The starting design is a 72-residue minibinder with four helices, modelled against a STAS/SEC14 domain-containing protein from Sandaracinus amylolyticus. All structures and binding effects described here are computed; none has been measured.

Target sequence: MKLPRRISRYDAENDLLFVDATGIKASTIEMVDAIFDELDALAEKYPGRYAMICWKDVEIGSPAVAAHYGARAAKWNARLAGAVRYAANDPVLRSYIRTEALKHQKSGMRSNLFETYEEALQAVREMRDARKRA

Starting binder sequence: MRRELTDEEIEELEREFGPEEALRLIFEEAERRGIPLEEARRKVLKIIRDFISQGIPPSANAILDELEEQRR

Predicted structure:
Amino acid sequence: MKLPRRISRYDAENDLLFVDATGIKASTIEMVDAIFDELDALAEKYPGRYAMICWKDVEIGSPAVAAHYGARAAKWNARLAGAVRYAANDPVLRSYIRTEALKHQKSGMRSNLFETYEEALQAVREMRDARKRA
Amino acid sequence: MRRELTDEEIEELEREFGPEEALRLIFEEAERRGIPLEEARRKVLKIIRDFISQGIPPSANAILDELEEQRR
């Protein structure tokens, strides 16, 4: 019913919502709801911010749980200015990022998924700069 | 000059630089679960991409569960 720890905070230095999902086991609908109830509450308190999410070692349950996660994530993301994610050496994500880079090196396609915290933070800065020029 | 790679060029690059340890382990576990390797190789990257596009962090077990779901 409750998460084993608080997973999110407002990062005042960078003016963003930081989500550390490392090691979370989203194995049930109830756990997914607990995750997004926390994230929604933070996004309500600090509206219109960018979010930065660490996806290291996250477990997702059945296909039905994954679908519910996706539905909650879509609603949460709509409250944000934008979101970026980073793998933090998660083996599956690192392998995927590198494989996709080979396929898309010429397309300019972006997945908002980066290997490191520093790359993700730089992406937020670039999104902010582009938005200011608009 | 950059251009869109053909399917054959992508397969060759994957053979040389392809998925590292984690994707290989997913393919091996898929085989242990009775999923043909050719089916797993064809589908795994798309499953990961679809999860990411939906904001769902892919995990090895979630990928394998989705592979099994698609076979039914």

In binder helix 2, Ala22, Leu23 and Ile26 rest on target Pro91, Ser95 and Val92, respectively. In helix 3, Ile48, Arg49 and Ile52 gather around target Tyr96. The following binder loop lays Ile56, Pro57 and Pro58 across a largely hydrophobic surface that includes target Trp55, Ile60, Tyr69 and Leu93, and helix 4 reaches target Pro63. Salt bridges join binder Glu14 to target Lys103 and binder Arg49 to target Glu100. Each design below makes replacements in the parent sequence, meaning the best binder up to that point.

Design 1 combines Glu14Arg, Leu23Ile and Ile26Leu, and predicted binding is much weaker. Arginine puts a positive charge where glutamate paired with target Lys103, while the other replacements alter the branching of side chains on target Ser95 and Val92. The variant cannot be placed reliably on the target, so charge repulsion and poorer fit are only possible explanations.

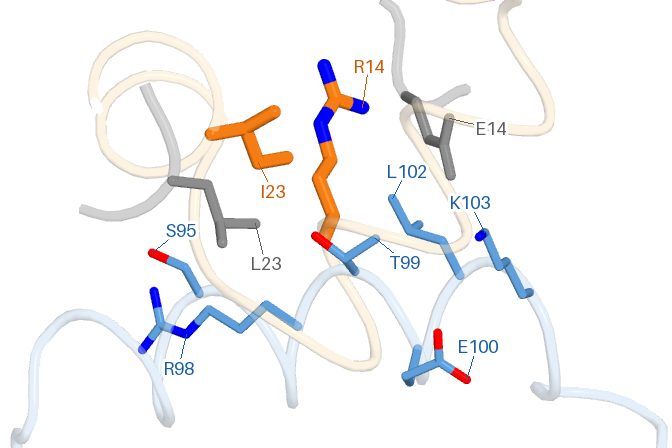
Glu14Arg and Leu23Ile are overlaid on the parent pose near target Ser95 and Lys103, with old side chains gray, new ones orange and target residues blue. In every panel, a dashed line is a polar contact in that particular model; the discussion ignores those that don't recur across predictions.

Design 2 carries Arg2Gln and Glu20Thr, which together are predicted to diminish binding. Binder position 2 loses a marginal contact with target Gln105. Thr20, unlike the glutamate, packs against target Ser95 and hydrogen bonds to it, and binder Leu5 gains contact with target Lys103. These apparent gains leave the decline unexplained.

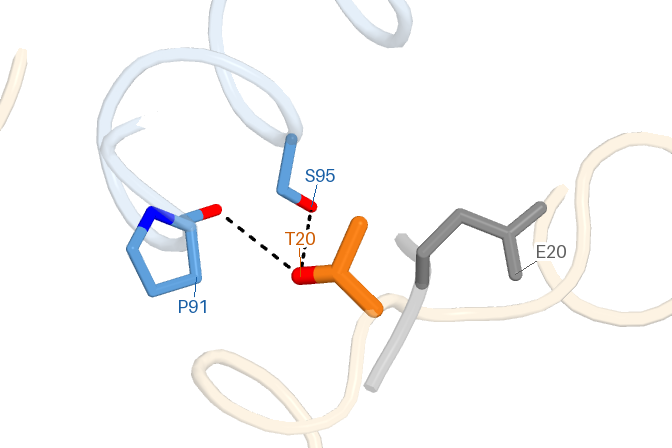
Glu20Thr is shown with target Pro91 and Ser95.

For design 3, with Arg2His and Ile48Glu, the predicted effect is strongly negative. No dependable bound arrangement emerges. In the parent, Arg2 only grazes target Gln105, whereas Ile48 lies against target Tyr96. The cost of stripping water from a carboxylate at that hydrophobic contact is a plausible cause, although the replacements are not tested separately.

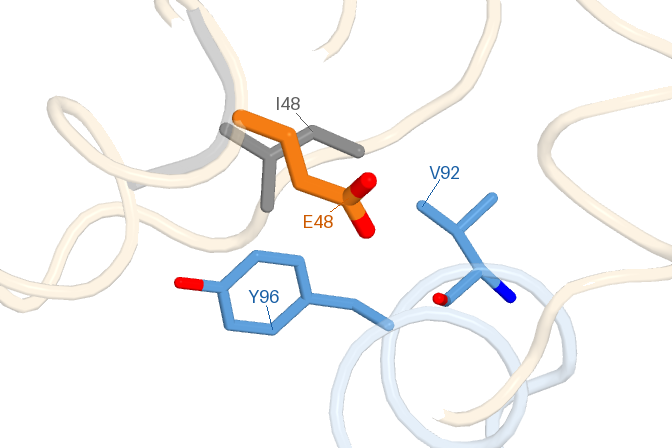
Ile48Glu is overlaid on the parent pose beside target Val92 and Tyr96.

Design 4 introduces Glu20Arg and Ile48Tyr, and predicted affinity is far lower. Binder Glu20 has no lasting target contact to lose, but tyrosine at position 48 must fit a large ring where isoleucine met target Tyr96. Crowding may contribute, though the variant's placement is too uncertain to show it.

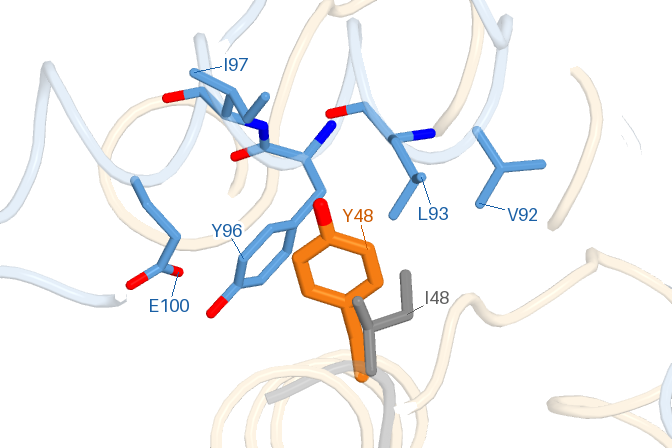
Ile48Tyr is overlaid on the parent pose near target Val92, Leu93 and Tyr96.

Leu5Tyr and Ile26Tyr, in design 5, are predicted to diminish binding greatly. Binder Leu5 originally just brushes target Leu102, while Ile26 sits on target Val92. A tyrosine may be too bulky for that pairing of small branched side chains, but the new contacts cannot be assigned.

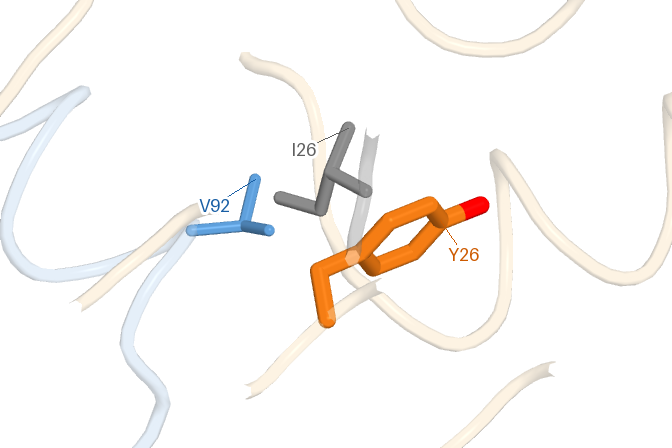
Ile26Tyr is shown beside target Val92.

Design 6 brings together Ala22Val, Ile48Met and Arg49Glu, with much weaker predicted binding. It enlarges the residue facing target Pro91, puts a more flexible chain beside target Tyr96 and reverses the charge that paired with target Glu100. With no well-defined complex, the loss cannot be traced to any one of these changes.

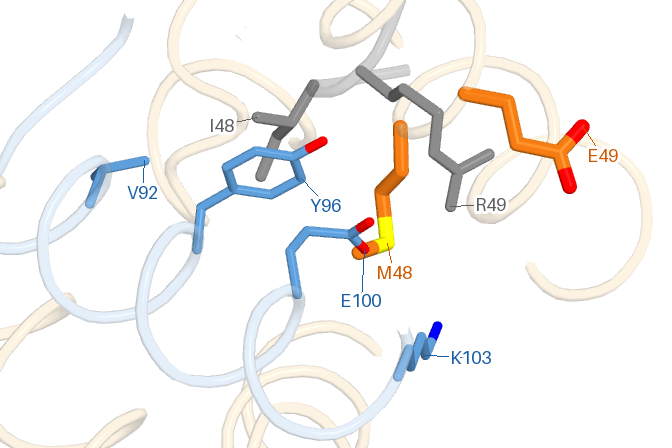
Arg49Glu and Ile48Met are overlaid on the parent pose near target Tyr96 and Glu100.

With Leu23His, Pro57Leu and Pro58Tyr, design 7 has far lower predicted affinity. In the parent, Leu23 meets target Ser95, Pro57 nestles among target Trp55, Val58, Ile60 and Tyr69, and Pro58 touches target Trp55 and Leu93. Prolines both restrict a backbone and pack well against aromatic rings, so replacing them could cost the loop its shape and its fit. The variant finds no convincing position on the target.

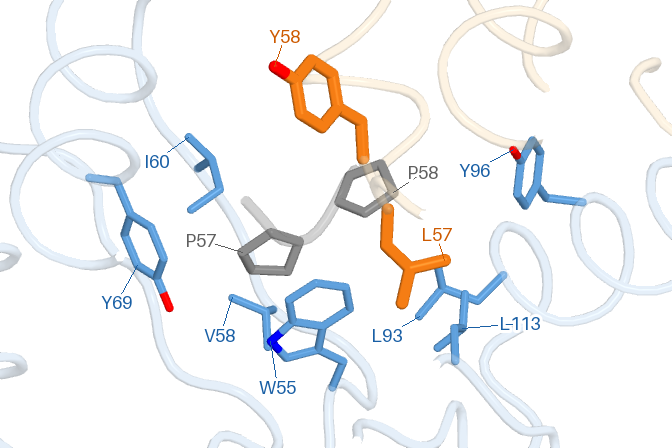
Pro57Leu and Pro58Tyr are overlaid on the parent pose among target Trp55, Ile60, Tyr69 and Leu93.

Design 8 pairs Ile48Phe with Phe51Gln, and the predicted effect is sharply negative. Its binding mode is unresolved. Phenylalanine keeps position 48 hydrophobic but changes the shape offered to target Tyr96. Binder Phe51 has no persistent target contact, though its ring may support the binder's own fold, so either replacement could be responsible.

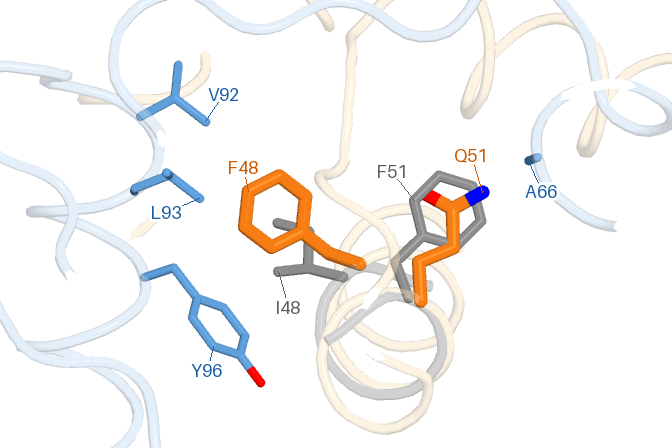
Ile48Phe and Phe51Gln are shown with target Ala66, Val92, Leu93 and Tyr96.

In design 9, Arg3Glu and Pro57Thr make predicted binding much weaker. Binder Arg3 does not steadily engage the target, whereas Pro57 fits closely against target Trp55 and Tyr69. A polar, less constrained threonine at that site seems the likelier cause, although there is no trustworthy complex to confirm it.

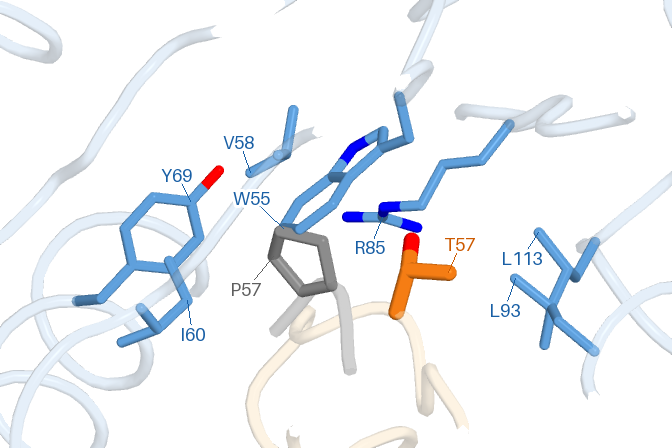
Pro57Thr is shown among target Trp55, Val58, Ile60 and Tyr69.

Design 10 contains Ile26Lys and Ala60Gly and is predicted to diminish binding severely. Lysine brings a charge to the nonpolar contact with target Val92. Glycine removes a methyl group that lightly touches the same valine, and it may also loosen binder helix 4. Where this variant would sit remains unclear.

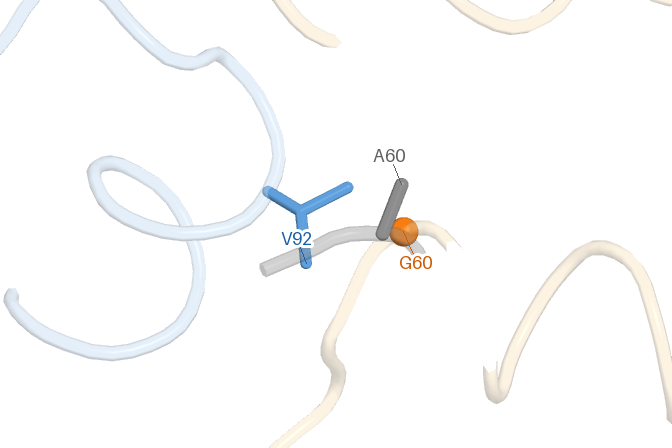
Ala60Gly is shown near target Val92.

Design 11 makes the replacements Ile10Val, Glu20Gln and Phe51Pro, and predicted affinity is much lower. None of the original residues holds a steady target contact, and the variant has no reliable placement, so contacts do not explain the result. Proline lacks a backbone amide hydrogen and may disrupt helix 3 right beside binder Ile52.

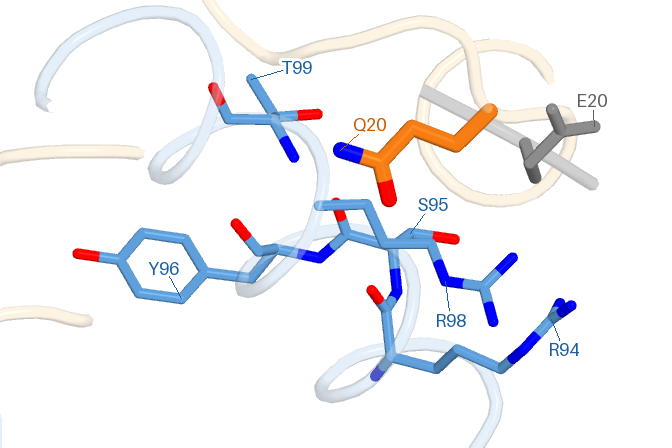
Glu20Gln is overlaid on the parent pose near target Ser95, Arg98 and Thr99.

Design 12 combines Glu21Gly and Glu66Gln, and predicted binding is stronger. Gly21 makes a new, faint contact with target Ser95, while position 66 still only skims target Pro63. Elsewhere, binder Leu5 gains packing against target Pro91 and binder Ile10 against target Arg94, although binder Arg49 leaves target Tyr96 and binder Glu4 approaches the like-charged target Asp57. Glycine may let the loop before helix 2 turn more freely, helping the first helix to settle. Both replacements enter the parent sequence.

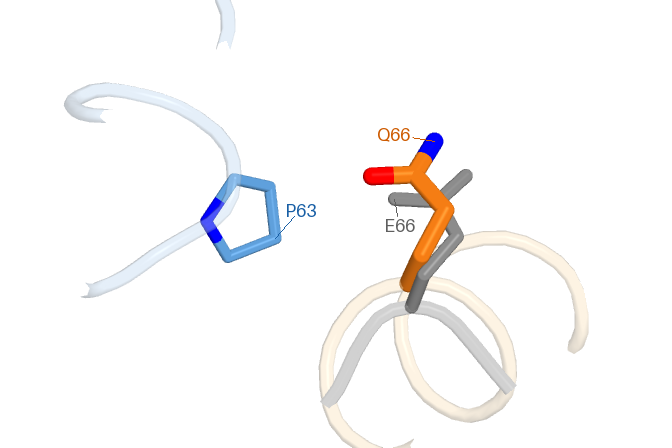
Glu66Gln is shown beside target Pro63.

For design 13, carrying Glu14Gln, Leu45Arg and Pro58Asp, the predicted effect is strongly negative. In the current parent, Glu14 forms salt bridges with target Arg94 and Arg98, Leu45 rests on target Tyr96, and Pro58 on target Leu93. The design thus removes a paired charge and adds charges at hydrophobic contacts. Any of these could explain why it has no settled binding mode.

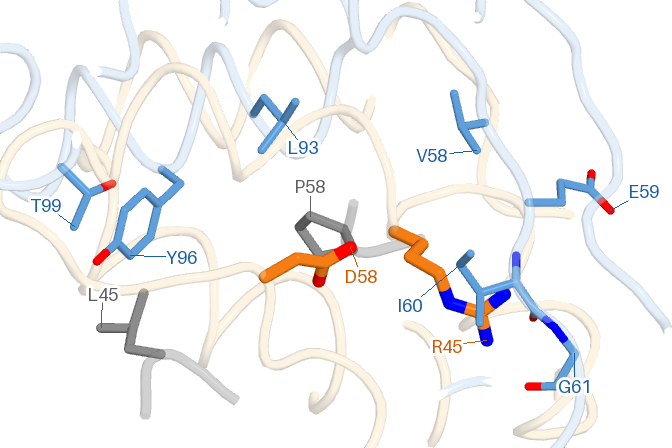
Pro58Asp and Leu45Arg are overlaid on the parent pose near target Ile60, Leu93 and Tyr96.

Ile10Leu and Phe51Trp, in design 14, are predicted to boost binding. Leu10 keeps the isoleucine's contacts with target Pro91 and Arg94, and the larger Trp51 packs against target Ala66, which phenylalanine scarcely reached. Binder Ile52 also gains target Ser111, while the salt bridge from binder Arg49 to target Glu100 disappears. Added packing may outweigh that loss, although neither replacement can be credited alone. This design becomes the parent sequence.

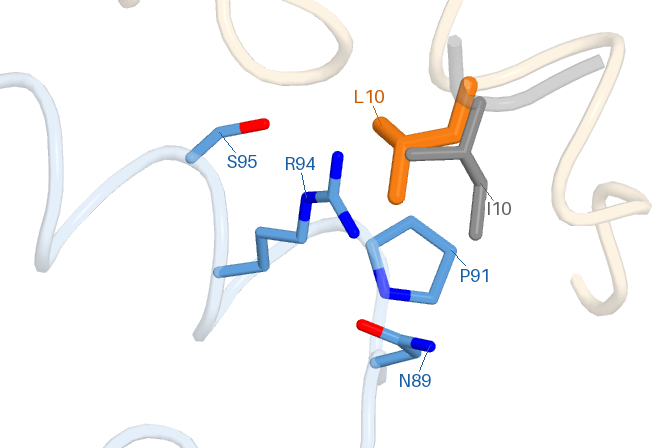
Ile10Leu is shown with target Asn89, Pro91, Arg94 and Ser95.

Design 15 pairs Glu14Gln with Leu23Phe, and predicted affinity is far lower. Neutral Gln14 loses the salt bridges to target Arg94 and Arg98, and Phe23 contacts target Val92 instead of Ser95 and Tyr96. The binder shifts, taking its Leu5 and Leu10 off target Pro91. Both the charge pairing and the leucine's fit may help hold this end of the binder in register.

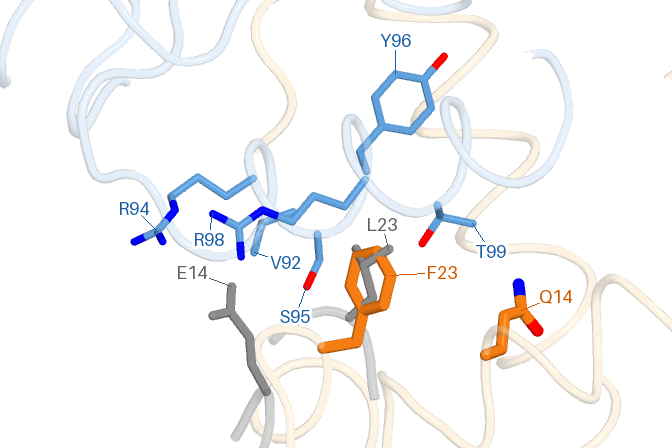
Leu23Phe and Glu14Gln are shown with target Val92, Arg94, Ser95 and Arg98.

With Leu45Trp, Ile52Val and Glu69Gln, design 16 has much weaker predicted binding. Trp45 keeps target Tyr96 and adds target Thr99, and Gln69 stays on target Pro63. Binder Ile52, however, reached target Trp55, Leu93, Tyr96, Ser111 and Leu113, of which valine retains only Tyr96. This suggests that shortening the side chain by one carbon leaves a hydrophobic pocket underfilled, though the other replacements may contribute.

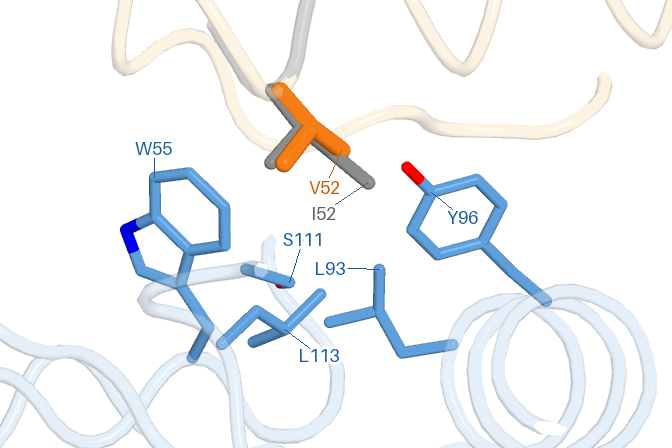
Ile52Val is shown among target Trp55, Leu93, Tyr96, Ser111 and Leu113.

Design 17 introduces Asp7Asn and the reversion Gln66Glu, leaving predicted affinity essentially unchanged. Asn7 hydrogen bonds to target Asp57, whereas aspartate only grazed target Asn89, and position 66 remains at the edge of target Pro63. Binder Pro19 loses a backbone hydrogen bond to target Thr99 and binder Ile52 loses target Ser111, so gains and losses may cancel. The parent sequence is retained.

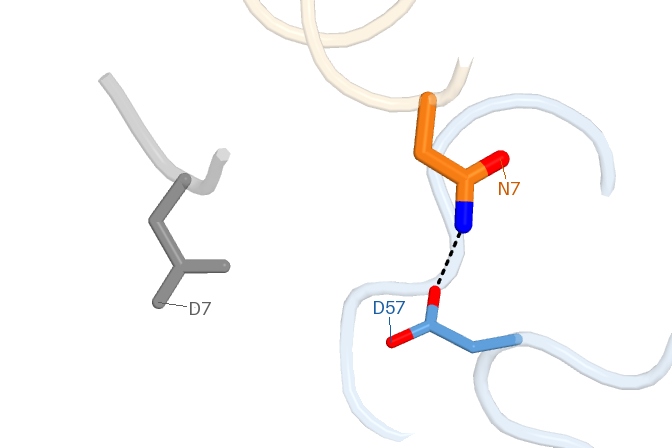
Asp7Asn is shown beside target Asp57, with the parent binder overlaid on the new pose.

Design 18 carries Asp7Asn, Leu13Ala and Arg49Glu, and the predicted effect is positive. Here Asn7 only brushes target Glu59, position 13 still lacks a steady contact, and position 49 exchanges packing against target Met109 for a slight touch on target Tyr96. Binder Glu20 gains a backbone hydrogen bond with target Ser95, and binder Ala22 gains target Val92. Meanwhile, binder Leu5 and Leu10 lose target Pro91 and Arg94, respectively, and binder Glu11 takes over from Glu4 near target Asp57. Closer seating of helix 2 may help, but these mixed changes give no clear explanation. All three replacements are kept.

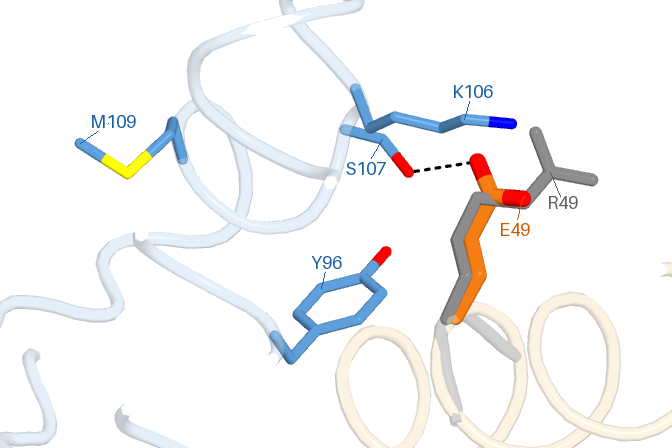
Arg49Glu is shown with target Tyr96, Lys106, Ser107 and Met109.

Design 18 is the best overall, with much stronger predicted binding than the starting design and a confidently modelled interface. It accumulates Asp7Asn, Ile10Leu, Leu13Ala, Glu21Gly, Arg49Glu, Phe51Trp and Glu66Gln.

Final binder sequence: MRRELTNEELEEAEREFGPEGALRLIFEEAERRGIPLEEARRKVLKIIEDWISQGIPPSANAILDQLEEQRR

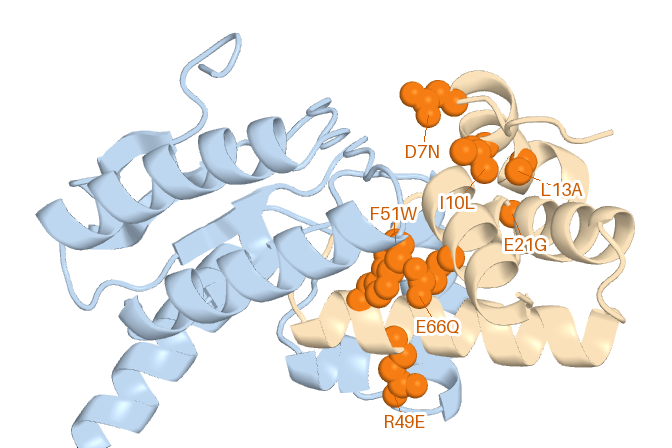
The final complex is shown with the target pale blue, the binder pale orange and side chains that differ from the start as orange spheres.

Against this target, the predictions favor a closely fitted hydrophobic center. On the binder, that means Leu45 and Ile48 against target Tyr96, an isoleucine at position 52 reaching target Trp55 and Leu113, and the Ile56, Pro57 and Pro58 loop over target Trp55, Ile60, Tyr69 and Leu93. Beside it, binder Ser59 hydrogen bonds to the backbone of target Ile60. They also favor aliphatic residues at binder positions 22, 23 and 26 along target Pro91, Val92 and Ser95, and an acidic residue at binder position 14 facing target Arg94 and Arg98. The starting salt bridge from binder position 49 appears dispensable.

Predicted gains come from combinations around this center, including glycine at binder position 21, leucine at 10 and tryptophan at 51. The predictions disfavor designs that put charges or bulky rings into the aliphatic contacts, shorten binder Ile52, replace the loop prolines at 57 and 58, or remove the negative charge at 14. Because every design changes several residues at once, each preference is an inference from combined effects.